# Replacements in a minibinder against apolipoprotein D

The target is apolipoprotein D from woodpeckers (Picidae), a lipocalin. The site spans its helical N-terminal segment, several strands and their neighboring loops. The binder is a helical protein of 89 residues.

Target sequence: MLGTAVRVSVLLGLLGIGKGQMFHMGPCPDPSVQEDFDINKYLGKWYEIEKLPSGFEKGRCVQAHYSLKDNGKFKVINKEMLSNGKINEVEGEIMHMDVKQPAKLGVRFNWFMPSAPYWVISTDYENYSLVYSCTNILWLFHMDYAWILSRAPEMHPDTVEQLKGVLQSYKIDIDKMTPTEHANCPPEM

Starting binder: NDNEEFEKAQVKLLIALFKLDDIADEAKKEGSKEGRKLLKIVEKTSNKLWNILLFLIKMQMKAKAYAFGGVGEAKAIEEEFEKVKKATN

Folding the sequences together gives this model.
Amino acid sequence: MLGTAVRVSVLLGLLGIGKGQMFHMGPCPDPSVQEDFDINKYLGKWYEIEKLPSGFEKGRCVQAHYSLKDNGKFKVINKEMLSNGKINEVEGEIMHMDVKQPAKLGVRFNWFMPSAPYWVISTDYENYSLVYSCTNILWLFHMDYAWILSRAPEMHPDTVEQLKGVLQSYKIDIDKMTPTEHANCPPEM
Amino acid sequence: NDNEEFEKAQVKLLIALFKLDDIADEAKKEGSKEGRKLLKIVEKTSNKLWNILLFLIKMQMKAKAYAFGGVGEAKAIEEEFEKVKKATN
Repeated sequence: MLGTAVRVSVLLGLLGIGKGQMFHMGPCPDPSVQEDFDINKYLGKWYEIEKLPSGFEKGRCVQAHYSLKDNGKFKVINKEMLSNGKINEVEGEIMHMDVKQPAKLGVRFNWFMPSAPYWVISTDYENYSLVYSCTNILWLFHMDYAWILSRAPEMHPDTVEQLKGVLQSYKIDIDKMTPTEHANCPPEM
Repeated sequence: NDNEEFEKAQVKLLIALFKLDDIADEAKKEGSKEGRKLLKIVEKTSNKLWNILLFLIKMQMKAKAYAFGGVGEAKAIEEEFEKVKKATN
């Protein structure tokens, strides 16, 4: 029988050798989030301008649509355009996860999965949103993702660099952030 | 929140796995027939708990990939669930 310490050491070695992986030593950063966040002002369409890559996000025109349902819950539809021109989408729920911090949201597409953290670090509702997601692994590592979002399919490069500076101020590694292509996105996506 | 519960479950399983290591070490020191029987049970349990721990880590890693965008990952998870559902019916 392999001892637990050996098993953990092998697992950590395998996690540490992955390129493009968002694994970092220590606990998740705890950035400040948007004060007085109002999800009703956040509804509508958001385009992905830049992101920390997940390895599964392969399309262009990546966007999300947030709306209020008749039952008082909030719906999300994540969309992308595949290389063959097909629109790929999934419907789920976006929800508050912390009564004291309304900007700490969660996103769920499958009832049997934990919700994905969706922390709105900063938004002006009308132009930009800076979103962070992080998970602790074995209390030893964390995996994180970040998104720079815009109401338009573009954002001024100076604004992008300013938002990356905000992430960096919280010790979030921005080196692997990459832009998303939005040229010729269908207007009705 | 449910993400924190998954993180806590990982640590609890890790602690249990280290406790099983201690029991295995005691069973080896026994060197008796009863000690070897205990060691087999401990090894089986340790392997099962390790596989559960790996599953929890995998699920957490997949879950956060779809916070924004992540359409392919969300669909792949649905497909895996449907396969399991068919296999149990």

Every structure here is a prediction, and every binding outcome is inferred from those structures without measurement. Each mutant is compared with the parent, the best design so far.

## 1. A65->L

With A65->L in binder helix 2, predicted binding is unchanged. Alanine only grazes target S54, F56 and Y145, whereas leucine packs against them, and binder Y66 picks up target M113. There is room for a larger hydrophobic side chain, but filling it brings no evident benefit. The starting design remains the parent.

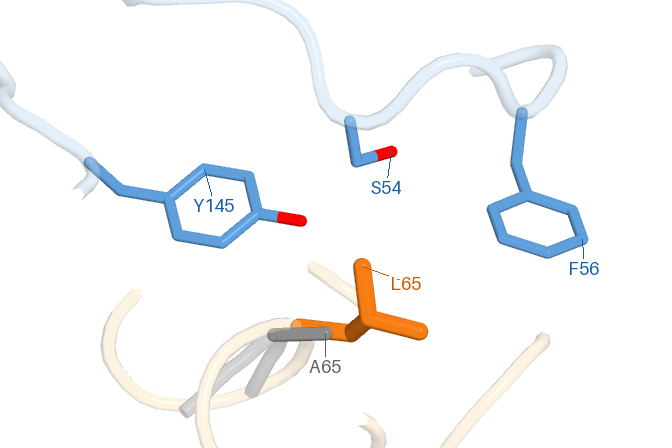
Binder A65->L beside target S54, F56 and Y145, with the old side chain in gray, the new one in orange and target residues in blue. In every panel, a dashed line is a polar contact in that particular model; the discussion ignores those that don't recur across predictions.

## 2. K64->S

K64->S, also in helix 2, ranks level with the parent. Lysine lies against target P117, T135, M143 and Y145. The much shorter serine keeps Y145 and hydrogen-bonds to T135, but loses the rest. The new bond may offset the lost packing.

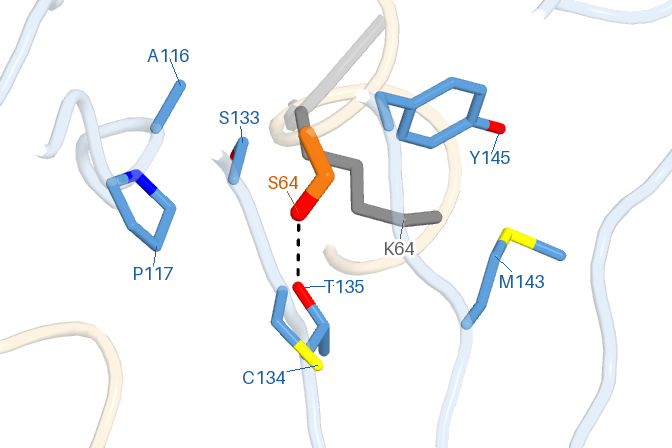
Binder K64->S with target P117, T135, M143 and Y145.

## 3. E78->R

Computed binding holds steady for E78->R in helix 3. Glutamate hardly reaches target N110, while arginine hydrogen-bonds to it and to the backbones of target E91 and F109. Such bonds may simply replace ones made with water, which would explain the lack of gain.

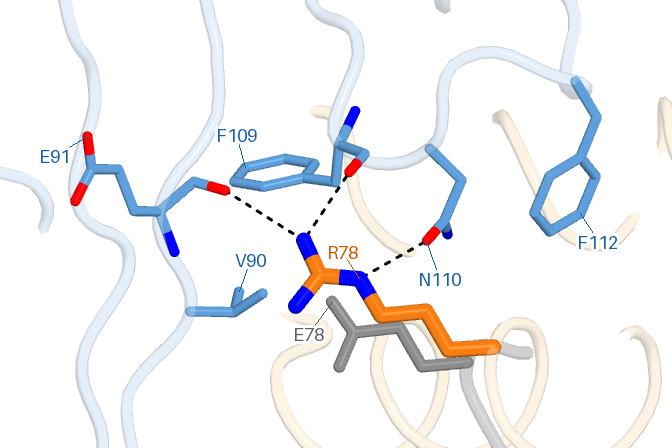
Binder E78->R near target E91, F109 and N110.

## 4. F81->W

The helix 3 mutant F81->W matches the parent in silico. Both side chains rest on target W111 and F112. The larger ring finds no new partner, so phenylalanine seems sufficient for this aromatic patch.

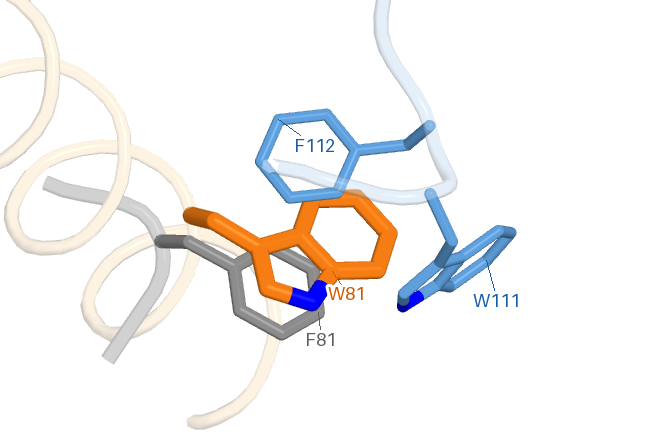
Binder F81->W against target W111 and F112.

## 5. I77->L

I77->L in helix 3 leaves predicted affinity where it was. Isoleucine touches target F112 and M113, and the differently branched leucine keeps only M113. Nearby, the backbone of binder G72 gains a hydrogen bond to target E80. Either hydrophobic shape appears acceptable.

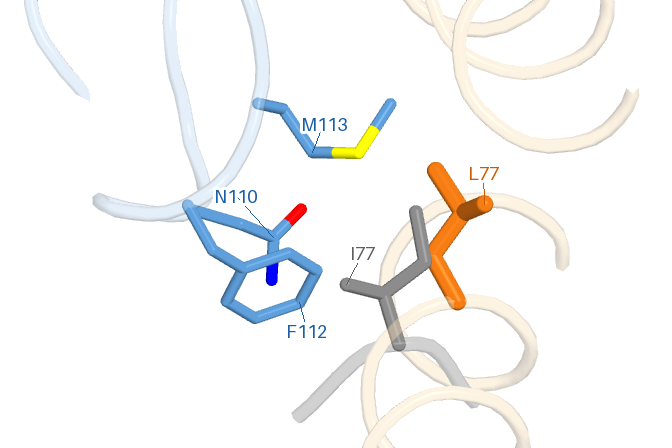
Binder I77->L near target N110, F112 and M113.

## 6. F6->L

Predicted binding is unchanged by F6->L in helix 1. Leucine covers target P114 as phenylalanine does, although binder D2 stops packing against target S115. The proline apparently does not need an aromatic partner.

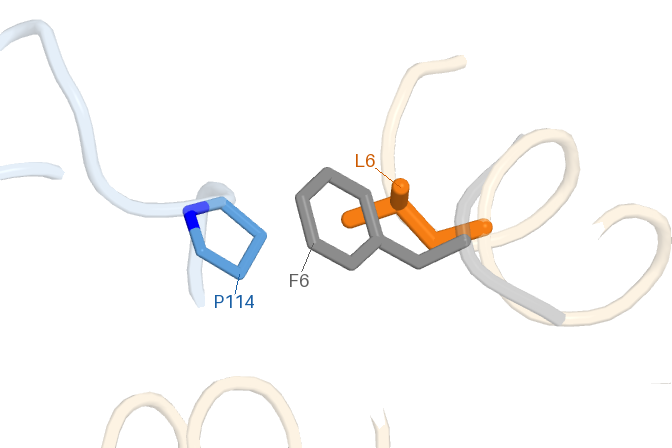
Binder F6->L beside target P114.

## 7. N47->D

N47->D in helix 2 ranks neither higher nor lower. The hydrogen bond from asparagine to target R7 becomes a salt bridge. The charges are complementary, but the cost of stripping water from a carboxylate may cancel the attraction.

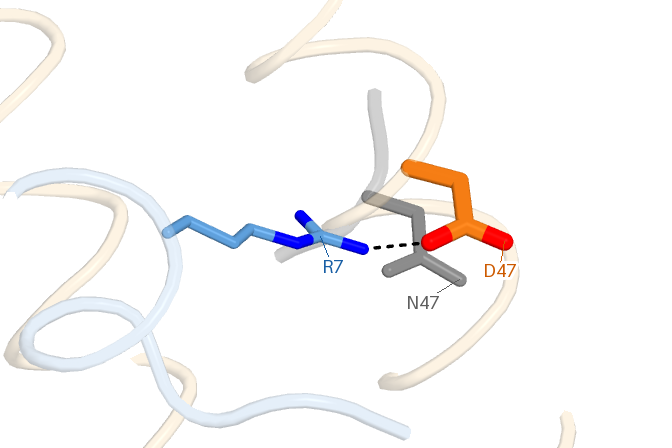
Binder N47->D facing target R7.

## 8. E80->A

With E80->A in helix 3, computed binding goes up by a large margin. The glutamate has no stable contact with the target, whereas alanine packs against target F56. Removing a charged, flexible side chain probably lets the helix settle against this hydrophobic surface.

Other contacts shift too. Binder V11 gains target L138, binder M59 gains target F112, and binder K64 hydrogen-bonds to target S133. Binder G69 and V71 lose their hold on target N78, and the backbone of binder S46 releases target R7. The benefit may therefore come from a reseated interface more than from the methyl group itself. This mutant becomes the parent.

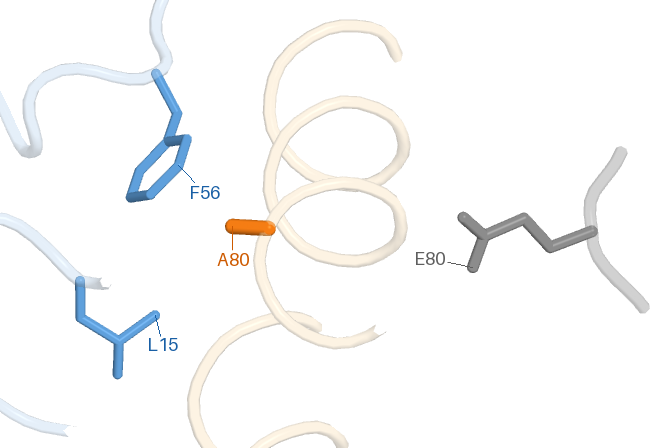
Binder E80->A near target L15 and F56, with the old binder laid onto the new pose.

## 9. E43->F

E43->F in helix 2 performs like the new parent in silico. Glutamate and phenylalanine both lean on target M1, and binder M61 loses target F23. A ring should suit methionine, but a chain terminus is probably too mobile to reward it.

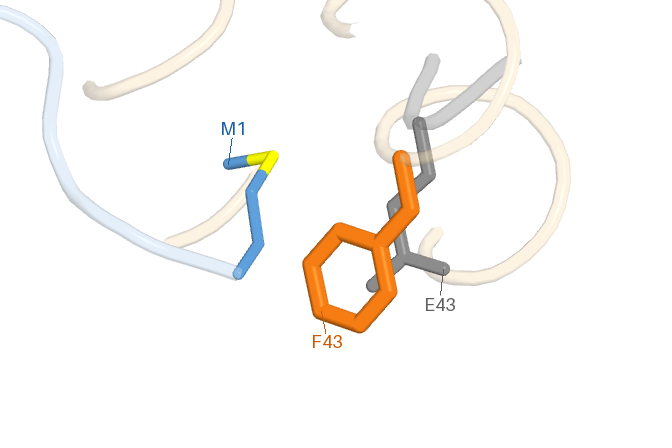
Binder E43->F next to target M1.

## 10. F68->N

For F68->N, in the loop between helices 2 and 3, predicted affinity stays about the same. Phenylalanine sits among target E48, V62, Q63, A64, W147 and L149. Asparagine keeps only W147 of these, but hydrogen-bonds to it and to target K58, and packs against target Y145. Binder D2 also loses its salt bridge to target R108. The new polar contacts may compensate, though it is unclear why so much lost packing costs so little.

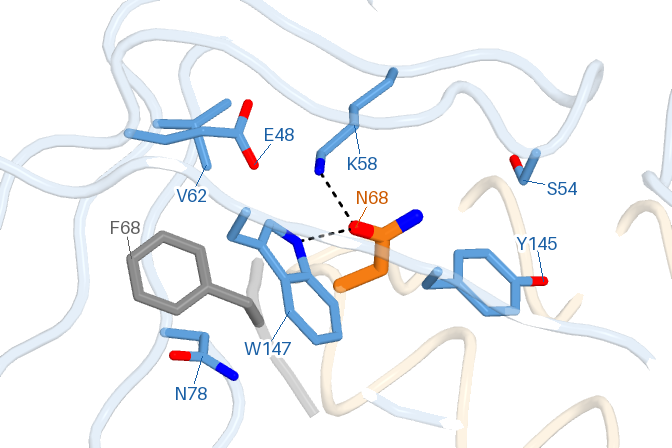
Binder F68->N among target E48, K58, V62, Y145 and W147.

## 11. E43->Q

Computed binding does not move with E43->Q. Glutamine touches target M1 just as glutamate does. Acidic, aromatic and neutral polar side chains all fare alike here, suggesting that this position has little influence.

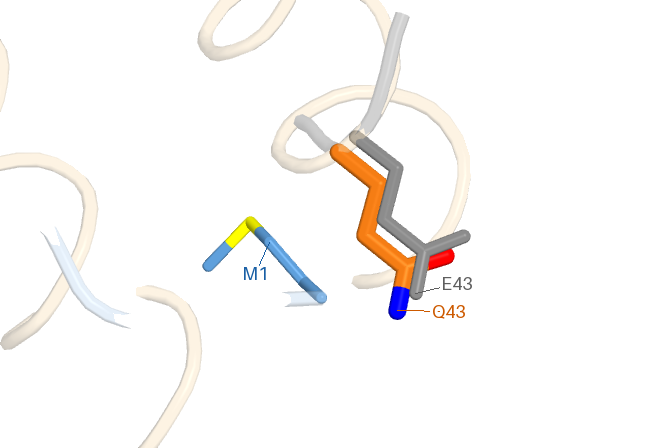
Binder E43->Q next to target M1.

## 12. V71->P

V71->P, at the start of helix 3, ties with the parent. Valine packs against target N88 and V90, and its backbone hydrogen-bonds to target E80. Proline has no amide hydrogen to donate and keeps only N88. It often fits well at the start of a helix, which may balance the losses.

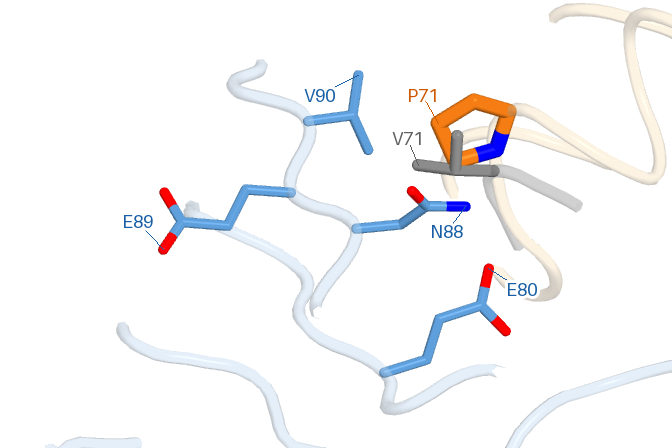
Binder V71->P near target E80, N88 and V90.

## 13. L17->M

After L17->M in helix 1, predicted binding is unchanged. Both residues pack against target T4 and hydrogen-bond to it through their backbone. That bond needs no particular side chain, and methionine offers similar hydrophobic bulk.

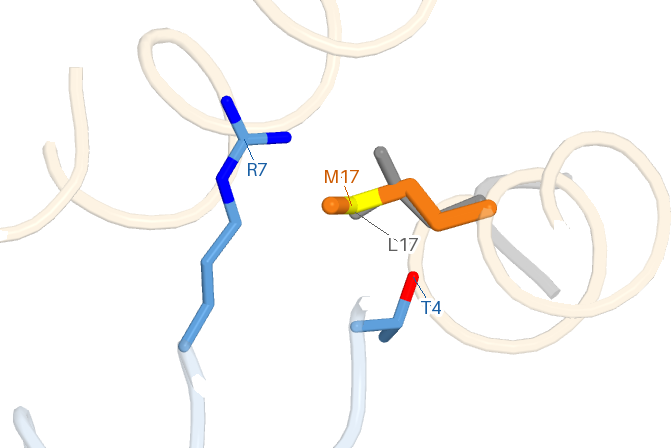
Binder L17->M near target T4 and R7.

## 14. G69->S

Computed binding goes down sharply with G69->S in the loop before helix 3. Glycine brushes target V62, N78, K79 and E80, while serine brushes target E48, E57, V62, N78 and W147 without forming a firm contact. Binder K64 gains target A116 but loses its hydrogen bond to target S133, and binder M59 leaves target F112.

The light local contacts do not explain so large a drop. Glycine may permit a backbone turn that serine strains, disturbing the neighboring helix. The parent keeps its glycine.

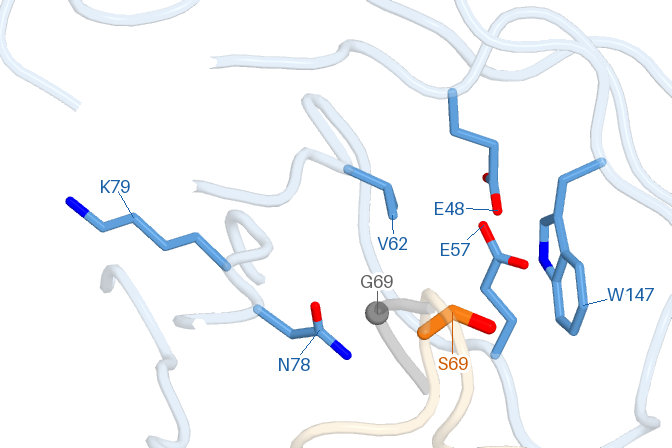
Binder G69->S among target E48, E57, V62, N78, K79 and W147.

## 15. K64->Q

K64->Q in helix 2 plainly outperforms the parent in silico. In the parent, lysine hydrogen-bonds to target S133 and T135 and packs against S133, M143 and Y145. Glutamine keeps all of this and adds a hydrogen bond to the M143 backbone. Elsewhere, binder F68 gains target Y66 and binder V71 packs against target E80, while binder N3 leaves target P117.

An amide can both donate and accept hydrogen bonds without burying a charge, which likely suits these strands. Serine is also neutral yet gave no gain, so reach may matter too, although it was tried on the earlier parent. The replacement is kept.

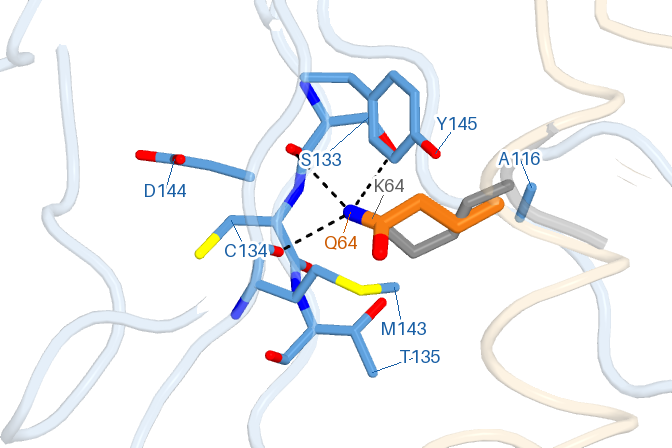
Binder K64->Q with target S133, T135, M143 and Y145.

## The resulting design

The best design carries K64->Q/E80->A. It ranks far higher than the start, and its interface is predicted with confidence.

Final binder: NDNEEFEKAQVKLLIALFKLDDIADEAKKEGSKEGRKLLKIVEKTSNKLWNILLFLIKMQMKAQAYAFGGVGEAKAIEEAFEKVKKATN

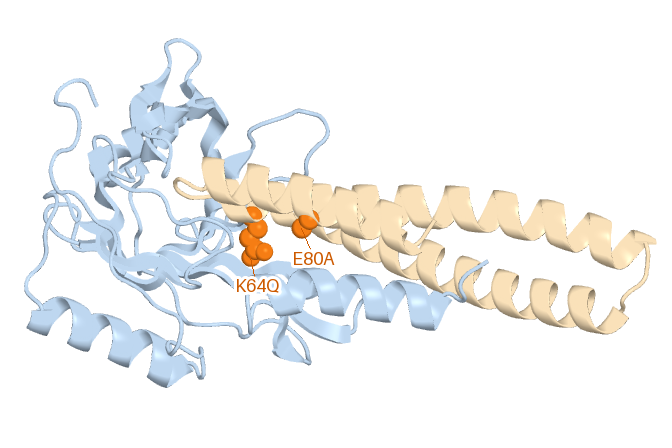
The final complex, with the target in pale blue, the binder in pale orange and the changed side chains as orange spheres.

## What the predictions favor for this target

The modelled interface centers on the end of binder helix 2 and the following loop. Position 64 favors a neutral amide long enough to reach target S133, T135 and M143. Around it, binder M59 and M61 supply hydrophobic packing, and binder F68 nestles against target W46, V62 and W147, though asparagine is tolerated in its place. Position 69 favors glycine, since even serine greatly reduces predicted binding.

Position 80 favors small, uncharged alanine over glutamate. In the final model, target F56 is covered by binder E73, A76 and I77, and binder F81 lies against target L11 and L15. This supports the idea that alanine helps by letting helix 3 reposition.

On the target's N-terminal segment, binder D21 hydrogen-bonds to T4, and binder W50 packs against R7, V8 and L11. Neither was varied, so their importance is untested. Hydrophobic swaps at binder positions 6, 17, 65, 77 and 81 leave predicted affinity level, as do added polar interactions at 47 and 78 and both replacements at 43. The predictions thus give little reason to add contacts for their own sake. They argue for avoiding a side chain at position 69 and an unpaired charge where helix 3 meets the target's hydrophobic surface.